Mutating a minibinder against a DNA ligase D-like protein

An isoleucine on one strand of the target, surrounded by hydrophobic side chains from the starting binder, is the landmark of this site. The target is a DNA ligase D-like protein (a predicted 3'-phosphoesterase) from Motilibacter peucedani, and the binder has 65 residues and three helices. Every structure and every effect on binding described here is computed, not measured.

Target sequence: MVTDDRPAFVLHDHRKPRPHFDLRLEEDGVLRSWAVPRGLPEATGQNRLAVAVPDHDLDHLTYTDADKSIADIGWWEEESRTDKRLVFVLHGVRGPVRYALIRTDRDWLLHRTKSQP

Starting binder: SREEFLRALAEFLREFSDLFSDEEVRAMRRKAPRFLRTHRFRDMSGRVMLRAFLRYLAETDMAGQ

Predicted structure:
């Protein structure tokens, strides 16, 4: 039987302390999290700043409040990973989009790749 | 220093060029001189300057609408 417990992702639209987005990827029982102030890249080749933040509990996948809503949700898959990069596909409401998170020093660059599934 | 920054940028592009198109790489190279002219780098290592440059790219690419 080829079933998977496909790891979840959520993109939160968060208003505090200033408007920004949080990308959260389920892995190893937690949500690996990045603040992405300007949201996910919307065009091929576009880059966004991503700032790694502490992991969150899985309860956060569906968490909302007056200042936090769900902008996208679904599952994700890892395509490749090293210490400095994670290439992955988000399967959100509007279908799959391939990204790369590229670690430089303390910050990451979130890149929408030209190659798409 | 500027020299350290340019070496760091070259290393970045060599390491991650498979994630970018040739056009994207050329655009990054075109923007590097502009970044150096418009920002101050006193006592910054090349690695710190590269981080600032990538932030600059991400912020200016926001207007890519």
């Amino acid at each position: 039987m080829v079933t998977d417990d496909r790891p979840a992702f959520v993109l939160h639209d968060h208003r505090k302390p200033r408007p920004h987005f949080d990308l959260r990827l389920e892995e190893d029982g937690v949500l690996r999290s990045w603040a992405v102030p300007r949201g996910l890249p919307e065009a091929t080749g576009q880059n966004r700043l991503a700032v790694a933040v502490p992991d969150h509990d899985l309860d956060h996948l569906t968490y909302t409040d007056a200042d936090k809503s769900i902008a996208d949700i679904g599952w994700w898959e890892e395509e490749s990973r090293t210490d400095k990069r994670l290439v992955f596909v988000l399967h959100g409401v509007r279908g799959p989009v391939r990204y790369a998170l590229i670690r430089t020093d303390r910050d990451w660059l979130l890149h929408r790749t030209k190659s798409q599934p | 220093s500027r020299e350290e920054f340019l070496r760091a940028l070259a290393e970045f592009l060599r390491e991650f060029s498979d994630l970018f198109s040739d056009e994207e790489v050329r655009a990054m190279r075109r923007k590097a001189p502009r970044f150096l002219r418009t920002h101050r780098f006193r006592d910054m290592s090349g690695r710190v300057m590269l981080r600032a440059f990538l932030r600059y790219l991400a912020e200016t690419d926001m207007a890519g609408q």

That isoleucine is target I102, and binder F12, F16, L19 and F20 rest against it. Binder helix 3 runs from target D105 toward target R48 and L49. Below, target residues are always marked as such, and all others belong to the binder. Each variant is made from, and compared with, the parent sequence, meaning the best design so far.

1. What does F20M + E24Q + R47K do to the starting binder? Prediction: Binding is greatly reduced, and the binder cannot be placed reliably. In the parent sequence, F20 lies against target I102 and H111, E24 meets target G45, and R47 grazes target D105. Losing the aromatic ring is a plausible cause, but the mutations are not tested separately.

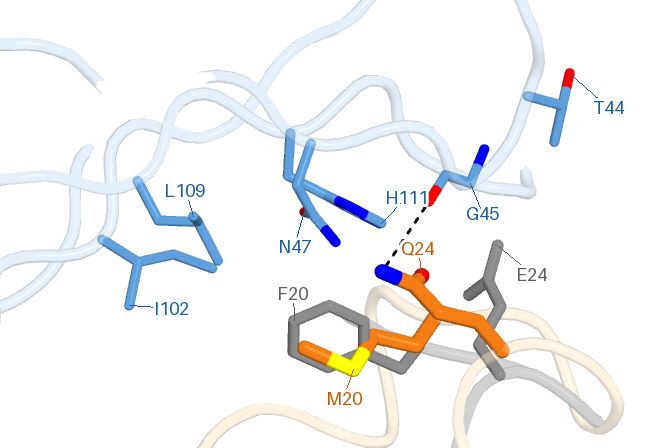
E24Q and F20M near target G45, I102 and H111, with old side chains in gray, new ones in orange and target residues in blue. In every panel, a dashed line is a polar contact in that particular model; the discussion ignores those that don't recur across predictions.

2. How does F16H + R51D + A63V + G64L fare? Prediction: It is expected to stabilize the complex. H16 gives up contact with target K84 but stays on target I102 and adds a hydrogen bond to target R85. R51 had a salt bridge to target D105 but sat near the positive target R106; D51 instead hydrogen-bonds to target T104 and the target D105 backbone, though close to the negative target D107. These new bonds may explain the gain, since V63 and L64 make no lasting contact. All four mutations are carried forward.

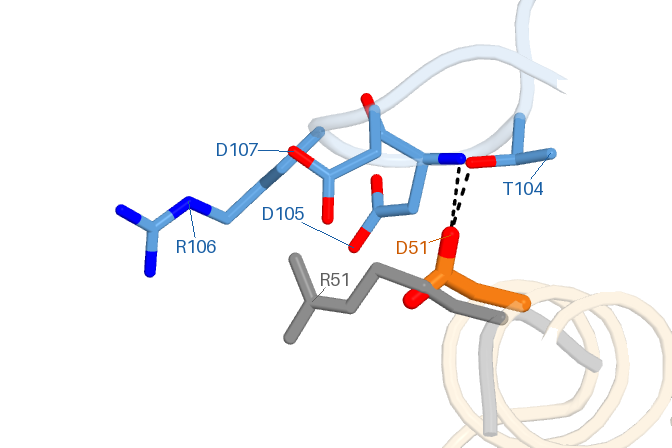
R51D beside target T104, D105, R106 and D107.

3. What follows from F20L + Q65L? Prediction: Computed binding is reduced. L20 keeps contact with target H111 and gains a backbone hydrogen bond to target K114, but no longer reaches target I102. A salt bridge between E15 and target K84 also disappears. Position 65 stays off the target, so the smaller side chain at 20 is the likelier cause.

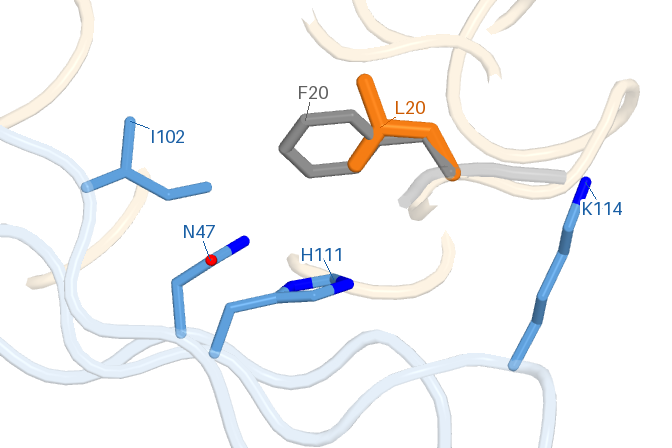
F20L with target N47, I102, H111 and K114.

4. What is the effect of K31Y + A58G? Prediction: Modelled binding is greatly improved. A58, in helix 3, rested on target R48, whereas G58 lightly brushes target R38, N47, R48, L49 and L109. Elsewhere, E24 reaches target T44, and salt bridges form from R47 to target D105 and from D51 to target R106. Removing a methyl group may let the helix settle closer, although Y31, without steady target contact, could act indirectly. Both mutations join the parent sequence.

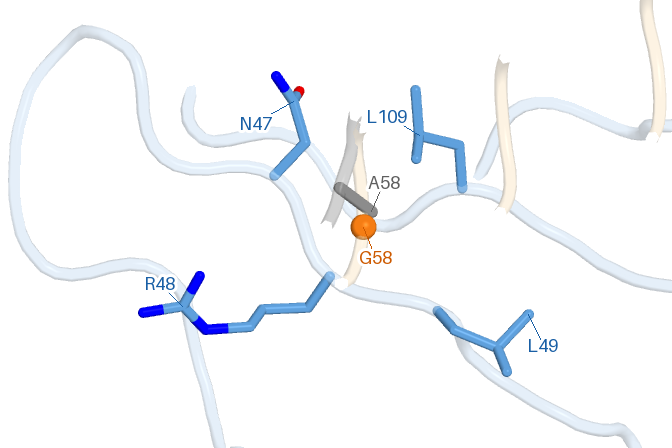
A58G facing target N47, R48, L49 and L109.

5. How does the complex respond to F20L + E24K + D51P? Prediction: The variant is expected to destabilize it severely, and no dependable binding geometry emerges. Proline cannot supply the side-chain bonds that D51 makes to the loop at target T104 to R106, and may distort helix 3. The variant also removes the ring from target I102 and reverses the charge beside target T44.

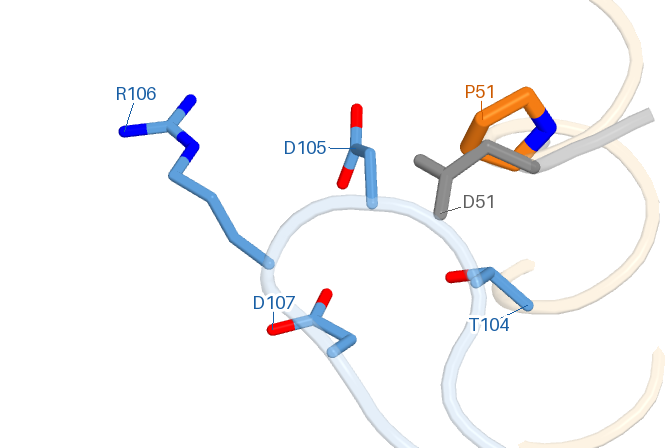
D51P at the loop of target T104 to D107.

6. What happens with H16R + R47M + D51E + L64I? Prediction: Binding is sharply reduced in the model. R16 loses the hydrogen bond to target R85, perhaps because arginines repel, and only skims target I102. Neutral M47 drops the salt bridge to target D105. E51 keeps the hydrogen bonds but loses the pairing with target R106 and approaches the negative target D107, while I64 loosens from target T44 and G45. Any of these losses could contribute.

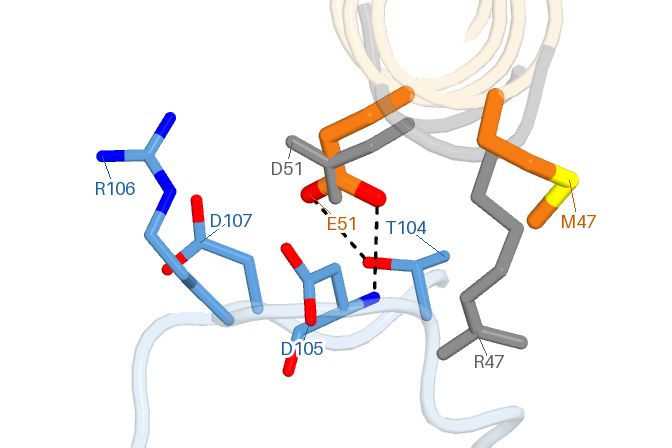
D51E and R47M with target T104, D105, R106 and D107.

7. What comes of H16L + T60S + D61P? Prediction: The combination is expected to be very harmful, leaving the binder's placement uncertain. In the parent sequence, D61 in the C-terminal loop forms salt bridges with target R38 and R48, and H16 hydrogen-bonds to target R85. Proline and leucine side chains can do neither. These seem larger losses than changing T60, which has only glancing contact.

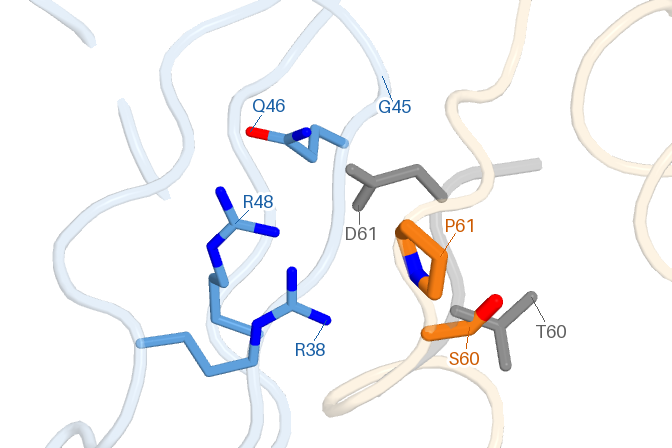
D61P and T60S near target R38, G45, Q46 and R48.

8. How does D51E + L54F + L64Q compare with the parent sequence? Prediction: Computed binding is much reduced. E51 makes further hydrogen bonds to the target backbone, but trades the salt bridge with target R106 for proximity to the acidic target D105 and D107. F54 stays on target T104 and adds target L109, while Q64 leaves target T44 and G45. Charge repulsion or the released tail residue may outweigh the added contacts.

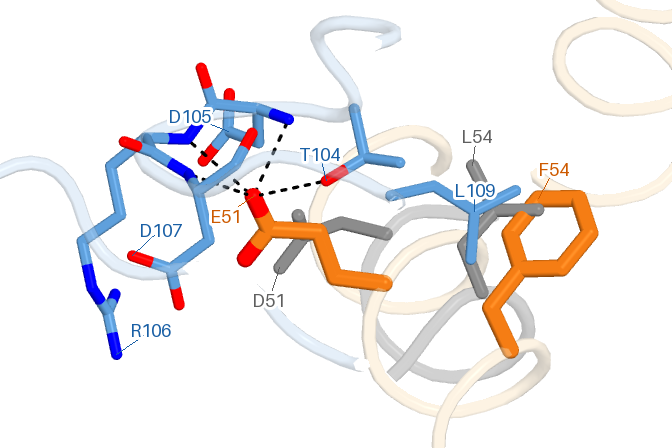
D51E and L54F with target T104 to D107 and target L109.

9. What does R47K + T60S do? Prediction: Binding is essentially unchanged in the model, and the parent sequence is retained. K47 loses the salt bridge to target D105, while S60 gains backbone hydrogen bonds to target R38 and R48. Either the effects offset each other or neither matters much. This suggests that other mutations drove the losses in variants 1 and 7.

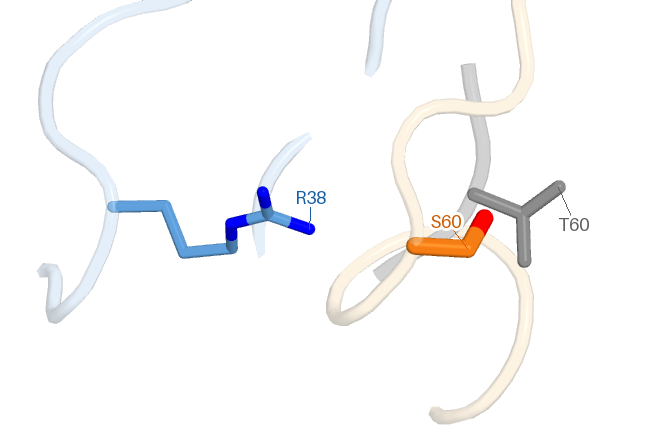
T60S beside target R38.

10. What is the result of L57K + E59D + L64V? Prediction: The set is expected to destabilize the complex strongly. K57 loses a faint contact with target N47, V64 comes away from target T44 and G45, and D51 loses its bond to the target D105 backbone. D59 replaces a backbone hydrogen bond to target R38 with a salt bridge, which apparently does not compensate. A charge in place of L57 might also disturb the binder's own fold.

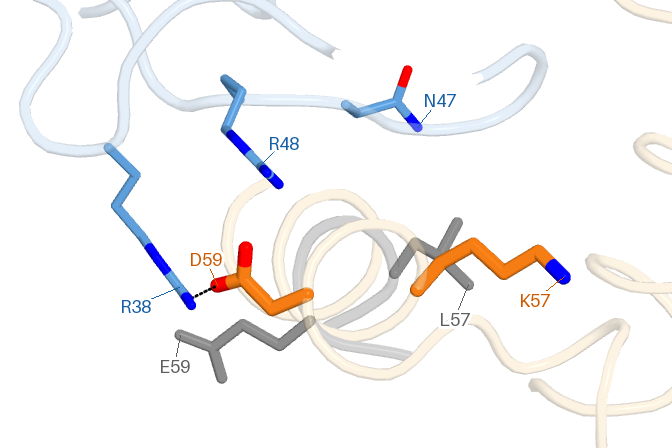
E59D and L57K near target R38, N47 and R48, with the old binder superimposed on the new pose.

11. Where does F20E + V48T + L64W lead? Prediction: Modelled binding is greatly reduced, with no trustworthy arrangement of the complex. Glutamate puts a charge where F20 covered target I102 and H111, which is probably costly. Tryptophan may also be too bulky for the place L64 occupies at target T44 and G45. V48 had only marginal contact with target D105.

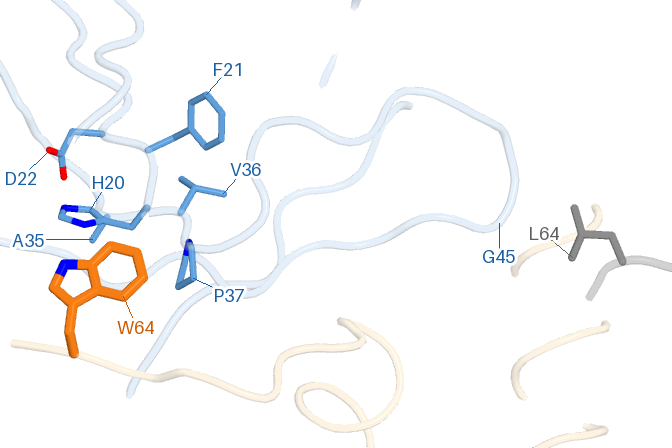
L64W near target H20, F21, D22, P37 and G45, with the variant superimposed on the earlier design's pose.

12. How does E15D + L19M + R47E + L57M behave? Prediction: It is expected to be highly harmful, and the binder finds no clear position. L19 normally nestles among target R85, A100 and I102, with its backbone bonded to target H111 and K114; the more flexible methionine may seat less well. R47E also turns an attraction to target D105 into possible repulsion. E15 and L57 hardly touched the target, but their mutations cannot be ruled out.

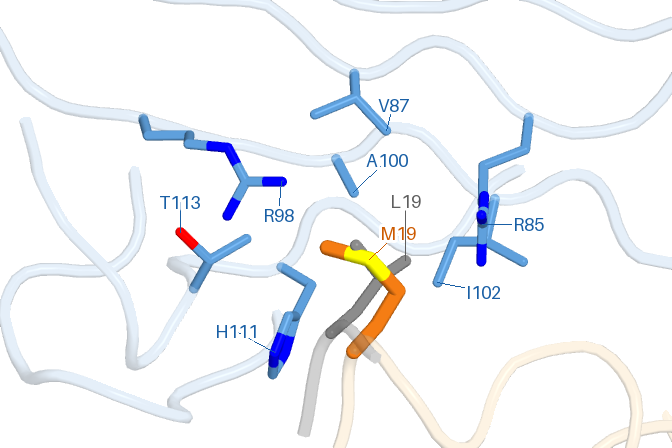
L19M among target R85, V87, A100, I102 and H111.

13. What changes with R47H + L57Q? Prediction: Computed binding is steeply reduced. H47 loses the salt bridge to target D105, and Q57 grazes target N47 just as leucine did. Further along, D61 leaves target Q46 and M62 leaves target G45. Because variant 9 tolerates losing the same salt bridge, suspicion falls on L57Q: the leucine may support the end of helix 3 and the loop after it.

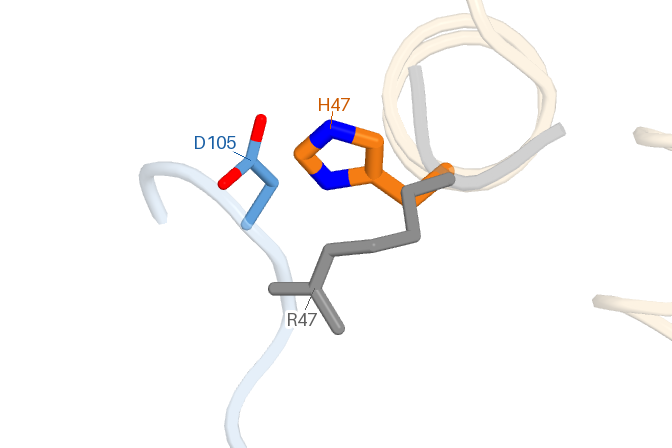
R47H beside target D105.

14. What does H16F + R55H + E59D bring? Prediction: It is expected to destabilize the complex. F16 regains target K84 but forfeits the hydrogen bond to target R85. H55 exchanges a salt bridge with target D107 for a hydrogen bond, D59 keeps the backbone bond to target R38, and L19 loses its bond to target K114. Together with variant 2, this hints at a preference for histidine at 16 without isolating it.

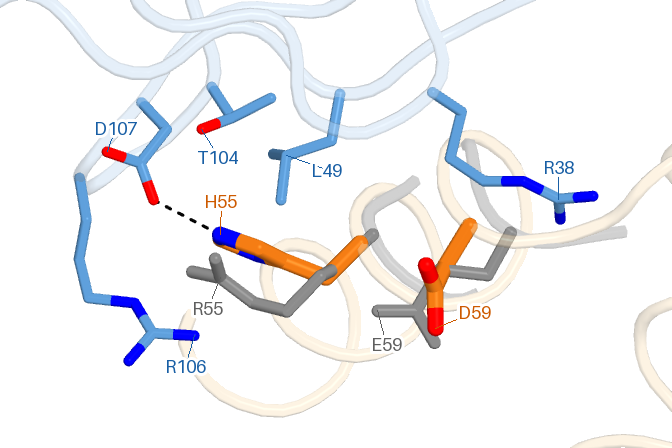
R55H and E59D with target R38, L49, R106 and D107.

15. How does F12M + F20T + E24T turn out? Prediction: Binding is drastically reduced in the model, which offers no reliable complex. F12 and F20 both cover target I102, so replacing their rings probably strips much of the hydrophobic contact there. The short threonine at 24 may also fail to reach target T44 and G45.

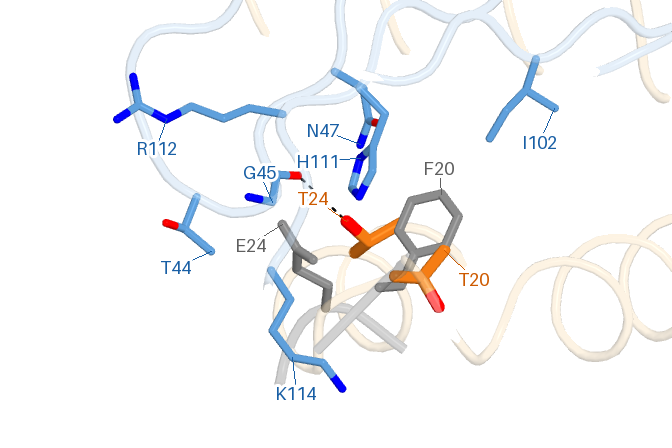
E24T and F20T near target T44, G45, I102 and H111.

16. What is the effect of E4A + D43G + V48Q? Prediction: Computed binding is improved. None of the new residues touches the target steadily, and of the old ones only V48 brushed target D105. R55 takes over from R47 as the salt-bridge partner of target D105. D51 now leans on target T104 without hydrogen-bonding to it, and loses its pairing with target R106. These contacts do not clearly explain the gain. All three mutations enter the parent sequence.

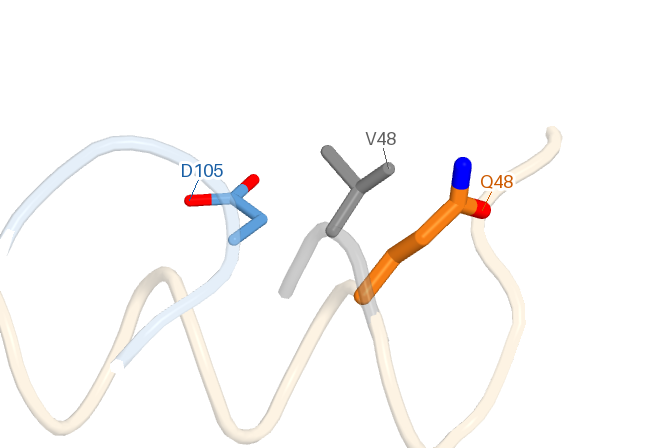
V48Q near target D105.

17. What happens with L19E + E59F + L64E? Prediction: The variant is expected to be very harmful, and its position on the target is unresolved. Glutamate at 19 would bury a charge against target A100 and I102, a cost that nearby target R85 may not repay. Position 64 also loses the leucine lying on target T44 and G45, and position 59 loses an acid near target R38.

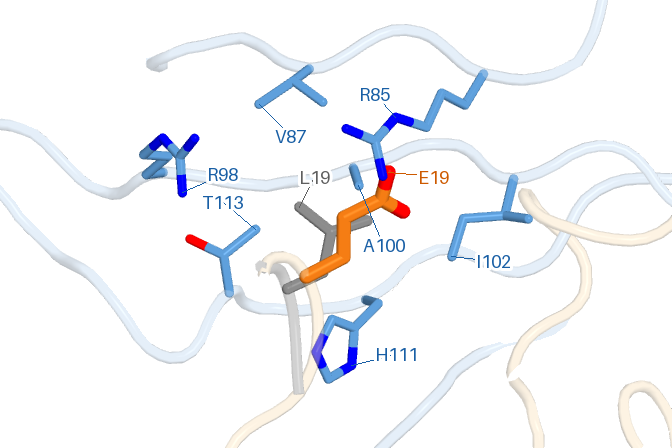
L19E among target R85, A100, I102 and H111, with the variant superimposed on the earlier design's pose.

18. How does E24Q + R34E fare? Prediction: Modelled binding is greatly reduced. Q24 touches target G45 but loses the hydrogen bond to its backbone and the contact with target T44, while D61 slips off target Q46. Glutamine may be the poorer hydrogen-bond acceptor here. The contact changes are modest for so large an effect, however, and the charge reversal at 34, away from the interface, could affect helix 2.

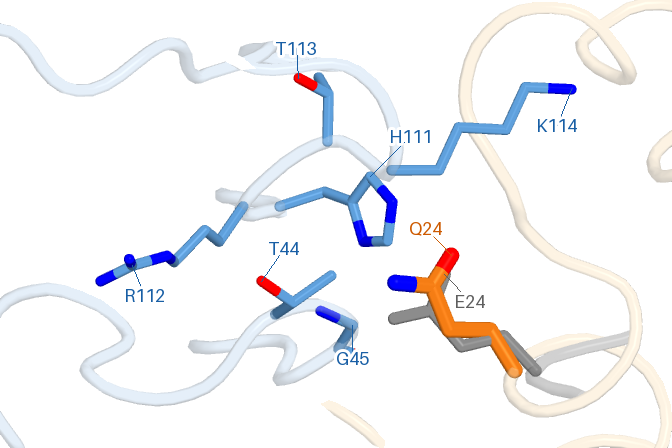
E24Q with target T44, G45 and H111 to K114.

The best design overall is variant 16, whose predicted binding is greatly improved over the start. It carries E4A + F16H + K31Y + D43G + V48Q + R51D + A58G + A63V + G64L.

Final binder: SREAFLRALAEFLREHSDLFSDEEVRAMRRYAPRFLRTHRFRGMSGRQMLDAFLRYLGETDMVLQ

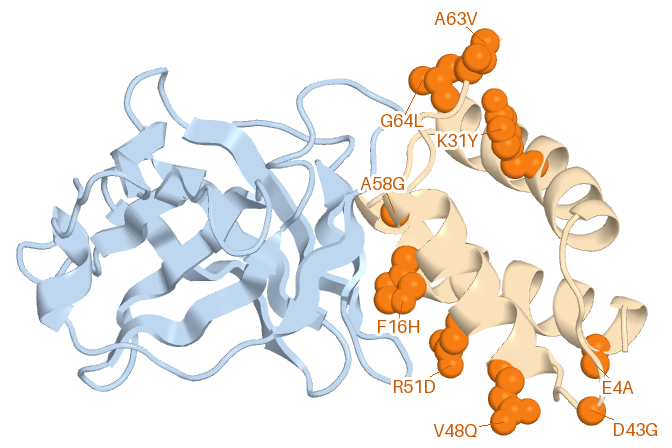
The final complex, with the target in pale blue, the binder in pale orange and side chains that differ from the start as orange spheres.

What does this target want from a binder? Every variant combines mutations, so preferences at single positions are inferences. The predictions favor hydrophobic cover for target I102, with aromatic rings at 12 and 20 and leucine at 19. Every variant replacing one of these fares worse, even with another nonpolar residue. At the edge of that patch, the favored design gives target R85 polar partners, a hydrogen bond from H16 and a salt bridge from D18. On helix 2, the predictions favor keeping glutamate at 24, beside target T44 and G45.

Along helix 3, they favor a short acid at 51, leucine at 54 and arginine at 55 facing the loop around target D105, and glycine at 58, whose backbone bonds to that of target L49 in the final complex. Leucine at 57 appears useful despite scant target contact. In the tail, they favor an acid at 61 for target R38 and R48, and leucine at 64 against target T44 and G45. Position 47 tolerates lysine, at least alongside T60S. The predictions argue against charges on the hydrophobic patch, proline at 51 or 61, glutamate at 51 and polar residues at 57.